User: The target is the small GTPase Rab11B from Mycena indigotica.

Target sequence: MSSQEQETRNIKICLVGDLDVGKASLMRRFIDNVFDPTQRPTIGVGFAVRPLDIEGERIAAQIFTRPSSGRFLLGSFYYNAWSICLVYDISKRRSFSSIESTWLREVAENMPGSDRESPIPVRLYLIGNKSDREAQREVSTEEGAELAARCNMIFTETSALDGSGVEDFFMTLFTQICRDASPESTS

Starting minibinder: SNKEEIEKEKEDSKEYLRNVMKHVPDDKMAELMLQDIEEYYEEVPEPYKDMAEELIELLKELIEKQKQ

In silico complex, binder last:
Amino acid sequence: MSSQEQETRNIKICLVGDLDVGKASLMRRFIDNVFDPTQRPTIGVGFAVRPLDIEGERIAAQIFTRPSSGRFLLGSFYYNAWSICLVYDISKRRSFSSIESTWLREVAENMPGSDRESPIPVRLYLIGNKSDREAQREVSTEEGAELAARCNMIFTETSALDGSGVEDFFMTLFTQICRDASPESTS
Amino acid sequence: SNKEEIEKEKEDSKEYLRNVMKHVPDDKMAELMLQDIEEYYEEVPEPYKDMAEELIELLKELIEKQKQ
């Protein structure tokens, strides 16, 4: 390989939300969509890395999910995150209510401070996920979009069940981060 | 049972620490993890204190291994 191989940039994002809204399933769906056997993802409890090539830049896309129960590791969980994805289940109204009552508050309390190395603000995404084939929708698309607009979040809906929307969402997210991380080149 | 849930959470947390330290080593992240667990130890009920102690010891071992 070349002696001047392009350095891989580590880009971390975090997924938060109530237990059983499908955070791990979303992560799994994204990392299972790898076709290049030489760039296999790393998978662990609450953590995955998928190598990506985005607009000529090689990155290690790091996806962290909240462990199912503890509040420990909160400082380290949010450390150096470029984006935070707040996830609810469209069939579970309580998980949608928790976005404002719990998760946005936790993010505000633990968001990376002014001393982080990235010069850009952390972007927030709101994900309305479908995690149960048989469950009826309880939260309309319009309700999700309205919350996202009110709280300055970027809204999407996905299905961890069949994977629809998942690849496109994460690729769009990481592409935006790569563009933000190079502000001098995108003026 | 509650004991089984605590044991599973302990083992999941240990695996999480090992994976993070192995695949995304970062001295500042390691410092923050140790600080987080020490703060957790001071706040948790007794069934969770043993878990916090084990996580602290594991993390110190992983940090030391990174220096070698």

Expert: Every structure and binding effect described here is a computational prediction, not a measurement.

User: What does Met33Ile + Asp36Ala do?

Expert: The modelled interaction gets far weaker, so the starting design remains the template. In the binder's second helix, Met33 rests against target Leu73 and Ser76, while Asp36 hydrogen-bonds to the target backbone from Leu74 to Ser76 and to the Ser76 side chain. Alanine cannot make those bonds, a plausible cause, but the variant cannot be placed reliably and either mutation may contribute.

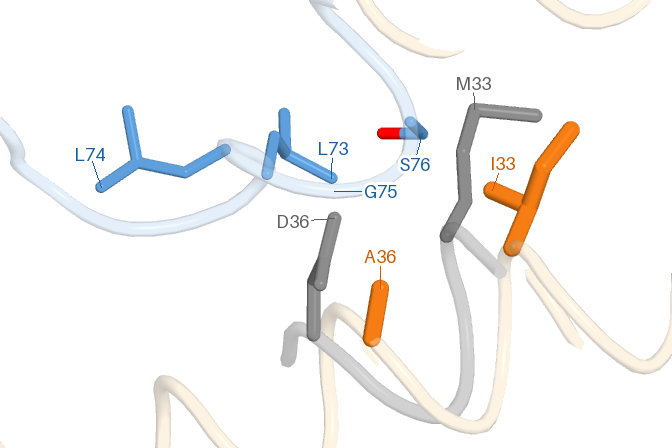
Asp36Ala and Met33Ile are overlaid on the template's pose near target Leu73 to Ser76, with old side chains gray, new ones orange and target residues blue. The close-ups each come from a single predicted structure, whose polar contacts are dashed; a bond that most other predictions lack is treated as absent in the text.

User: And Leu17Ile + Leu32Phe + Glu43Tyr?

Expert: This step weakens the modelled interaction and is dropped. Binder Phe32 keeps target Tyr79 but trades Ser76 for Gly75, while binder Ile17 and Tyr43 make no lasting contact. Binder Lys28 and Met29 lose target Tyr79 and Phe64 respectively, perhaps because the larger ring shifts the second helix.

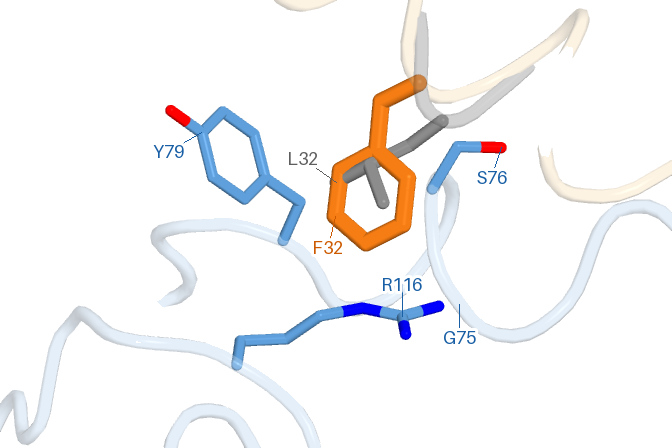
Leu32Phe is shown with target Gly75, Ser76 and Tyr79.

User: What about Tyr16Phe + Tyr40Ala?

Expert: The modelled interaction gets stronger, and both mutations enter the template. In the binder's first helix, Phe16 lacks the hydroxyl but still meets target Gly46, Phe64 and Leu73, and adds Pro67, a largely nonpolar patch. In the second helix, the small Ala40 only grazes target Phe72, where tyrosine packs properly. Neither mutation can be credited alone.

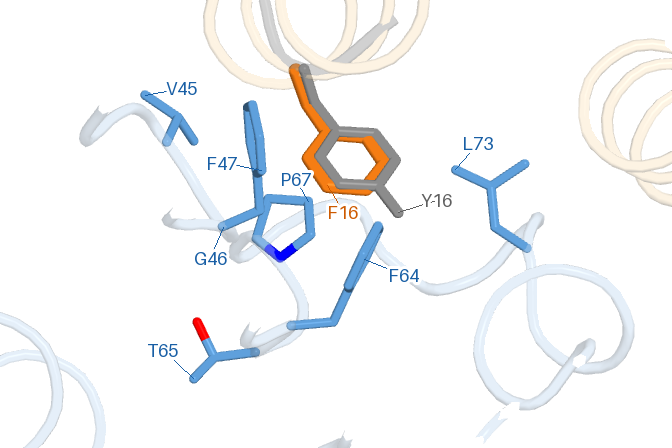
Tyr16Phe is shown among target Gly46, Phe64, Pro67 and Leu73.

User: How does Asn19Gln + Met33Ile + Asp36Ala fare?

Expert: It leaves the modelled interaction far weaker, with no dependable binding arrangement, and the template stands. Binder Asn19 normally lies against target Phe47. Lengthening it does not rescue the other two mutations, which again remove the carboxylate that bonds to target Gly75 and Ser76.

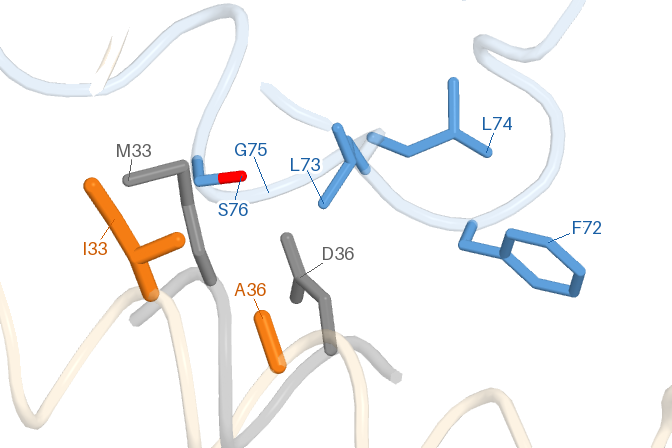
Asp36Ala and Met33Ile are overlaid on the template's pose beside target Phe72 to Ser76.

User: What happens with Phe16Tyr + Val24Asn + Ile37Leu?

Expert: The modelled interaction is about the same, so the template stays. Binder Tyr16 reaches the same partners as phenylalanine. In the binder's loop, Asn24 exchanges packing against target Phe47 and Gln62 for a hydrogen bond to Gln62. Binder Leu37 keeps target Leu73 and picks up Phe72, which binder Ala52 loses. These trades may cancel.

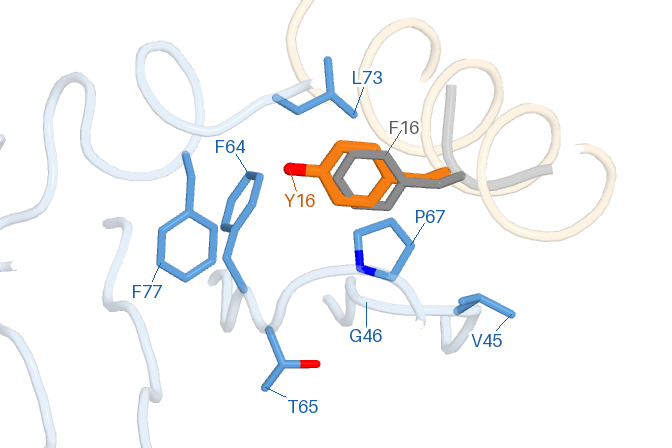
Phe16Tyr is shown with target Gly46, Phe64, Pro67 and Leu73.

User: And His23Arg + Leu32Met + Ile37Asp?

Expert: The modelled interaction becomes much weaker, and none is kept. In the template, His23 touches target Thr42 and Phe47, Leu32 touches target Ser76 and Tyr79, and Ile37 touches target Leu73. Putting a charged aspartate against that leucine is probably costly, although there is no trustworthy complex to examine and the other mutations may share the blame.

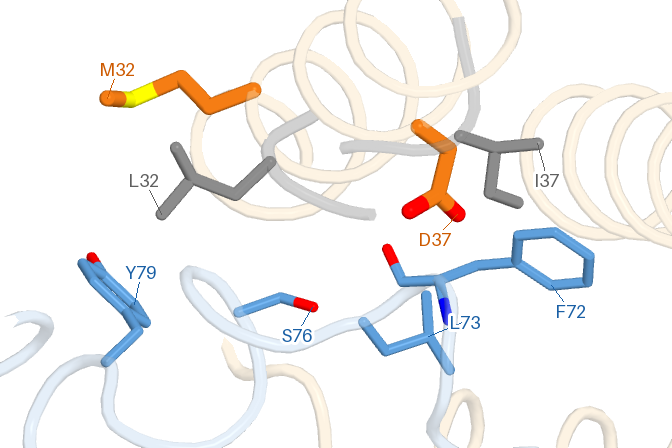
Ile37Asp and Leu32Met appear with target Phe72, Leu73, Ser76 and Tyr79.

User: What comes of Ser13Ala + Val24Asn + Ile37Leu?

Expert: Little changes in the modelled interaction, and the template is retained. Binder Ala13 cannot make serine's hydrogen bond to target Ser69, and Asn24 only brushes target Asn10, Gln62 and Phe64. Binder Leu37 holds target Leu73, while His23 gains target Val49 and Ala52 loses target Phe72. The serine's bond appears dispensable.

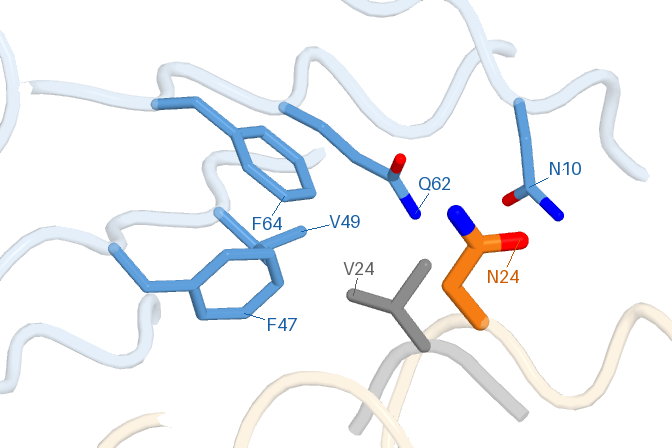
Val24Asn is shown near target Asn10, Phe47, Gln62 and Phe64.

User: What about Ser13Tyr + Met29Leu + Tyr48Lys?

Expert: This step strengthens the modelled interaction and becomes the template. In place of serine's bond to target Ser69, binder Tyr13 lies against target Pro67, Gly70, Phe72 and Leu73 and hydrogen-bonds to the Gly70 backbone. Binder Leu29 gives up target Phe64, Lys48 in the third helix gives up target Arg71, and binder Asp26 gains target Tyr79. Fuller coverage of the target loop may outweigh the losses, but Ser13Tyr is not tested alone.

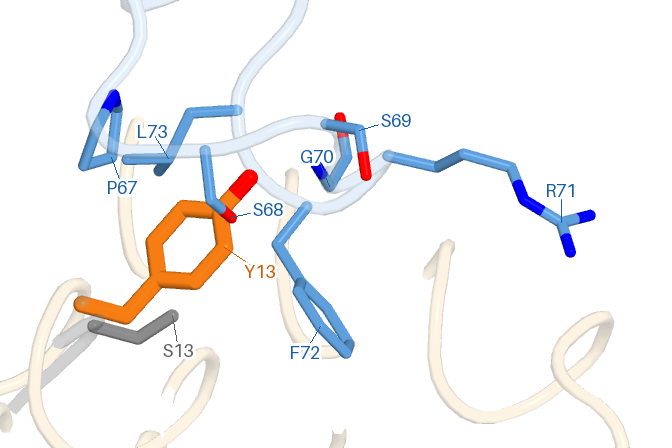
Ser13Tyr is shown beside target Pro67 to Leu73.

User: How does Tyr13Leu + Asp26Phe do?

Expert: The modelled interaction gets weaker, so neither is carried forward. Binder Leu13 packs against target Pro67, Ser68 and Phe72 without the bond to Gly70. In the binder's loop, Asp26 both touches and hydrogen-bonds to target Tyr79, whereas Phe26 finds no stable partner. Losing that small polar anchor may matter, though the two effects cannot be separated.

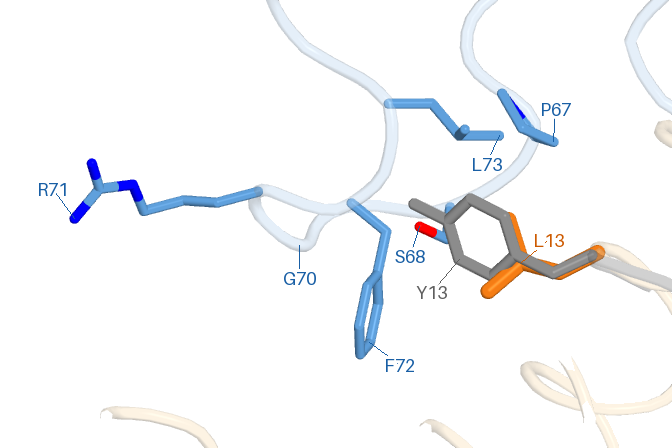
Tyr13Leu is shown with target Pro67, Ser68, Gly70 and Phe72.

User: And Glu9Asp + Asp26Leu?

Expert: A far weaker modelled interaction results, and the template is unchanged. Glu9, in the binder's first helix, only skims target Ser68, Gly70 and Phe72, and aspartate keeps its charge. Leucine cannot reproduce the bond from binder Asp26 to target Tyr79, making that mutation the likelier cause, but no reliable pose is available to support this.

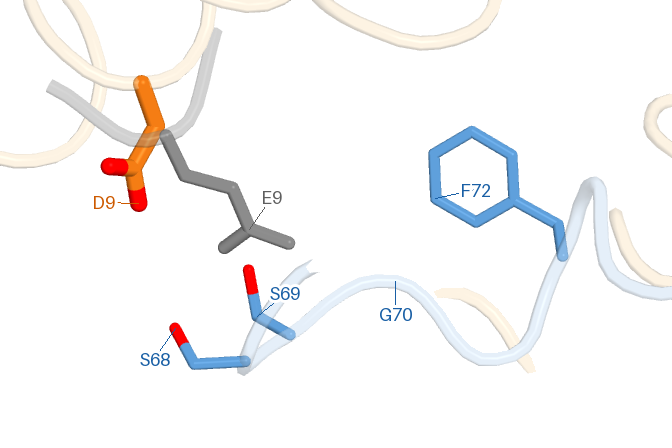
Glu9Asp is shown near target Ser68, Ser69, Gly70 and Phe72.

User: What does Tyr13Ile + Leu58Phe do?

Expert: The modelled interaction grows stronger, and the pair joins the template. Binder Ile13 touches just target Ser68 and Phe72, losing the Gly70 bond, and Phe58 in the third helix has no lasting target contact. However, binder Leu17, Asn19 and Asp36 gain packing against target Leu73, Phe47 and Gly75 respectively. The helices may settle better, since the mutated residues' own contacts do not explain the gain.

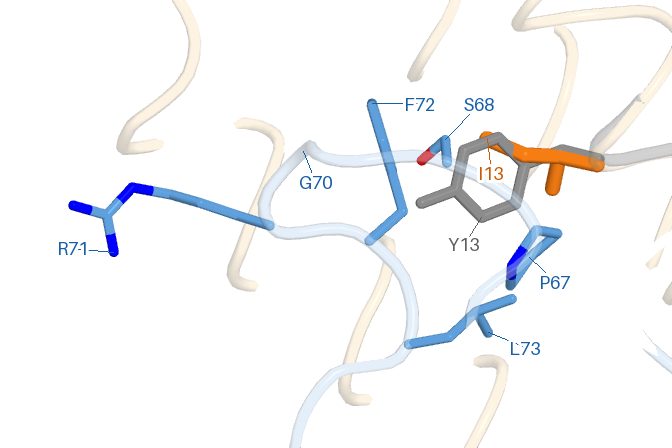
Tyr13Ile is shown with target Pro67, Ser68, Gly70 and Phe72.

User: What about Asp26Tyr + Leu32Ile + Met51Ile?

Expert: The modelled interaction weakens sharply, and the template stays. Binder Asp26 and Leu32 both lean on target Tyr79, while Met51 reaches target Phe72 from the third helix. A bulky ring and two side chains that branch close to the backbone may fit these sites poorly, but the variant's position is too uncertain to tell.

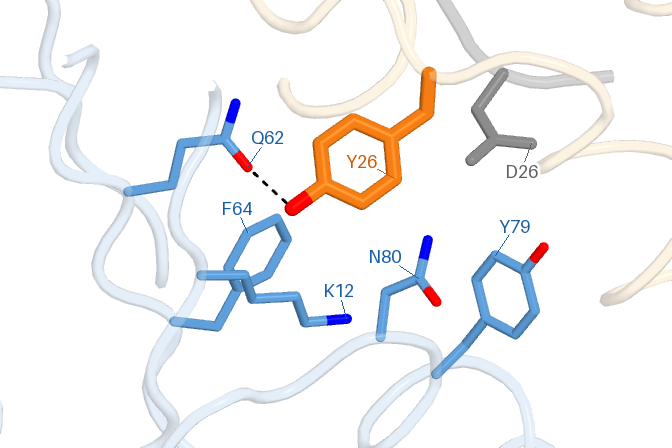
Asp26Tyr is shown near target Phe64, Tyr79 and Asn80.

User: And Phe16Tyr + Val24Asn?

Expert: The modelled interaction holds roughly steady, so neither is adopted. Both binder positions lose target Phe47, but Asn24 hydrogen-bonds to target Gln62, and the backbone of binder His23 gains a bond to target Asn10. Polar contacts may make up for the lost packing.

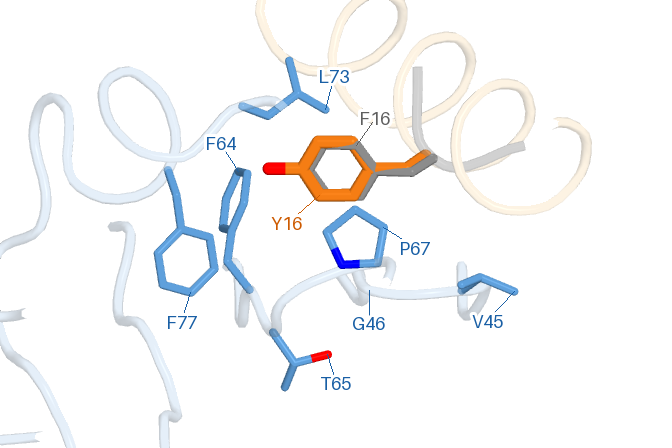
Phe16Tyr appears among target Gly46, Phe64, Pro67 and Leu73.

User: How about Phe16Tyr + Ile37Leu?

Expert: There is no real shift in the modelled interaction, and the template remains. Binder Tyr16 and Asn19 lose target Phe47, binder Glu9 gains target Phe72, and Leu37 covers target Phe72 and Leu73 as isoleucine does. Both mutations roughly preserve size, which probably explains the tolerance.

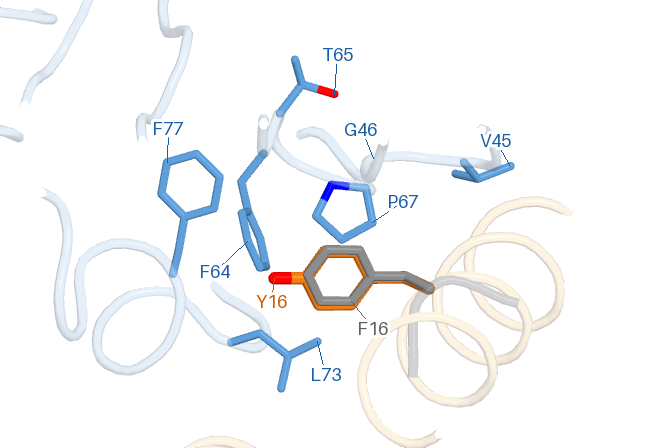
Phe16Tyr is drawn with target Val45, Gly46, Phe64 and Leu73.

User: What happens with Ile13Trp + Phe16Trp + Ala40Tyr?

Expert: The modelled interaction gets far weaker, and all three are discarded. Binder Trp13 meets target Pro67, Phe72 and Leu73, and Tyr40 keeps target Phe72. Binder Trp16 bonds to the backbone of target Val45 but loses Phe47 and Pro67. Binder Glu9 and Glu15 also lose their hydrogen bonds to target Ser68 and Val45, suggesting that the combined bulk displaces the first helix.

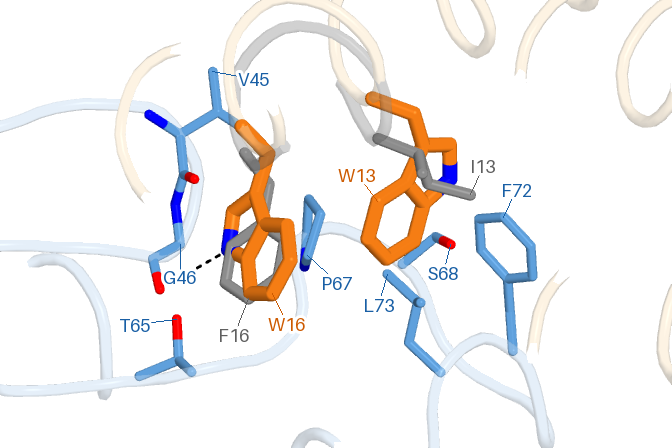
Phe16Trp and Ile13Trp are shown with target Val45, Pro67, Phe72 and Leu73.

User: And Lys3Glu + Ile37Leu?

Expert: This step leaves the modelled interaction about level and the template as it is. The charge reversal falls at binder position 3, which has no steady target partner before or after. Binder Leu37 preserves the nonpolar contact with target Phe72 and Leu73, and binder Glu9 also reaches that phenylalanine.

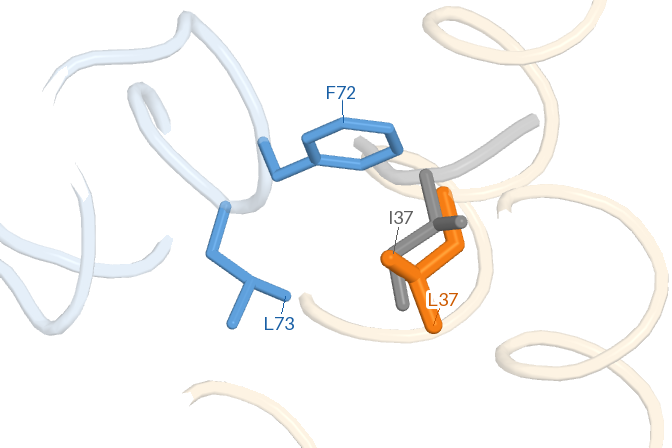
Ile37Leu is shown beside target Phe72 and Leu73.

User: What does Phe16Leu + Asp36Ile do?

Expert: It makes the modelled interaction much weaker, with no credible pose, so the template stands. Leucine offers less surface than binder Phe16 to the patch around target Phe47, Phe64 and Leu73. Isoleucine cannot replace the bonds from binder Asp36 to target Gly75 and Ser76. Either loss could matter, and the latter echoes the Asp36Ala steps.

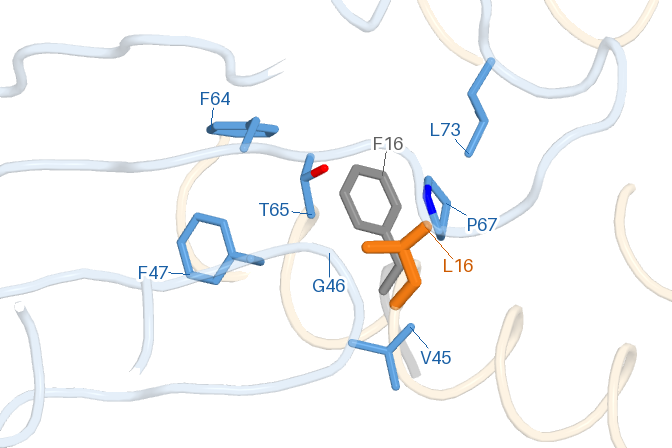
Phe16Leu is overlaid on the template's pose among target Phe47, Phe64, Pro67 and Leu73.

User: How does Arg18Glu + Val24Asn + Ile37Leu fare?

Expert: The modelled interaction is essentially unchanged, and the template is kept. Binder position 18 makes no steady target contact with either charge, Asn24 again swaps packing for a bond to target Gln62, and Leu37 retains isoleucine's partners. Binder His23 gains a backbone bond to target Asn10, possibly offsetting binder Glu15's loss of target Val45.

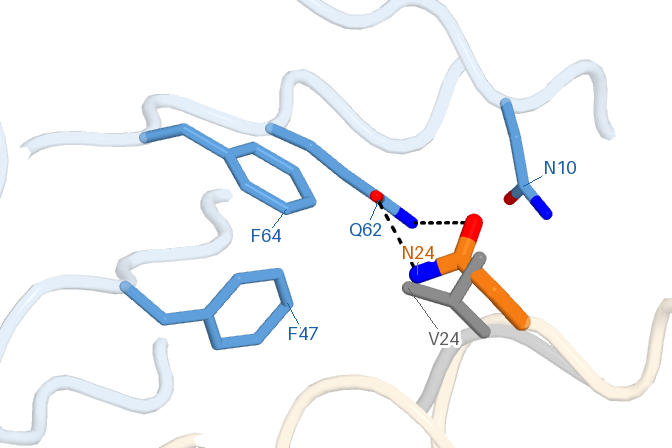
Val24Asn appears with target Asn10, Phe47, Gln62 and Phe64.

User: Which design is best overall?

Expert: The template carrying Ser13Ile + Tyr16Phe + Met29Leu + Tyr40Ala + Tyr48Lys + Leu58Phe, whose modelled interaction is far stronger than the starting design's.

Final sequence: SNKEEIEKEKEDIKEFLRNVMKHVPDDKLAELMLQDIEEAYEEVPEPKKDMAEELIEFLKELIEKQKQ

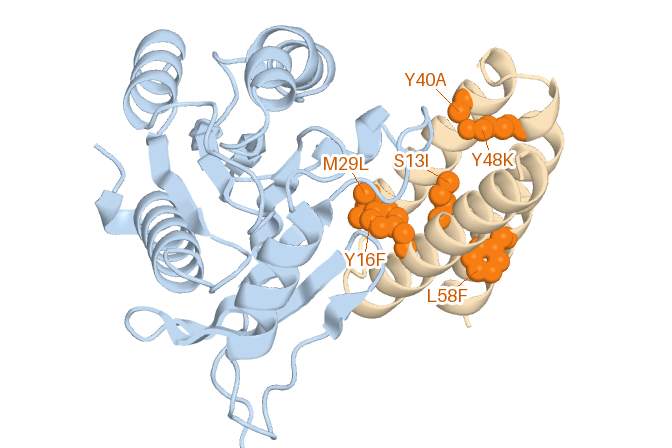
The whole final complex shows the target in pale blue and the binder in pale orange, with side chains that differ from the start as orange spheres.

User: What does this target want from a binder?

Expert: The predictions favor nonpolar packing anchored by well-placed polar groups. Binder position 16 suits phenylalanine or tyrosine against target Gly46, Phe64, Pro67 and Leu73. Position 37 suits isoleucine or leucine against target Phe72 and Leu73, with binder Ile13, Ala40, Met51 and Leu55 also surrounding that ring. Binder Leu29 and Leu32 cover target Tyr79, His23 lies against target Phe47, and position 24 accepts valine or asparagine beside target Gln62.

They also favor keeping binder Asp36, which bonds to target Gly75 and Ser76, and Asp26, beside target Tyr79. Every step replacing either weakens the modelled interaction, though always alongside other mutations. With the same caveat, the predictions argue against a charge at binder position 37, replacing Leu32, and crowding positions 13 and 16 with tryptophans.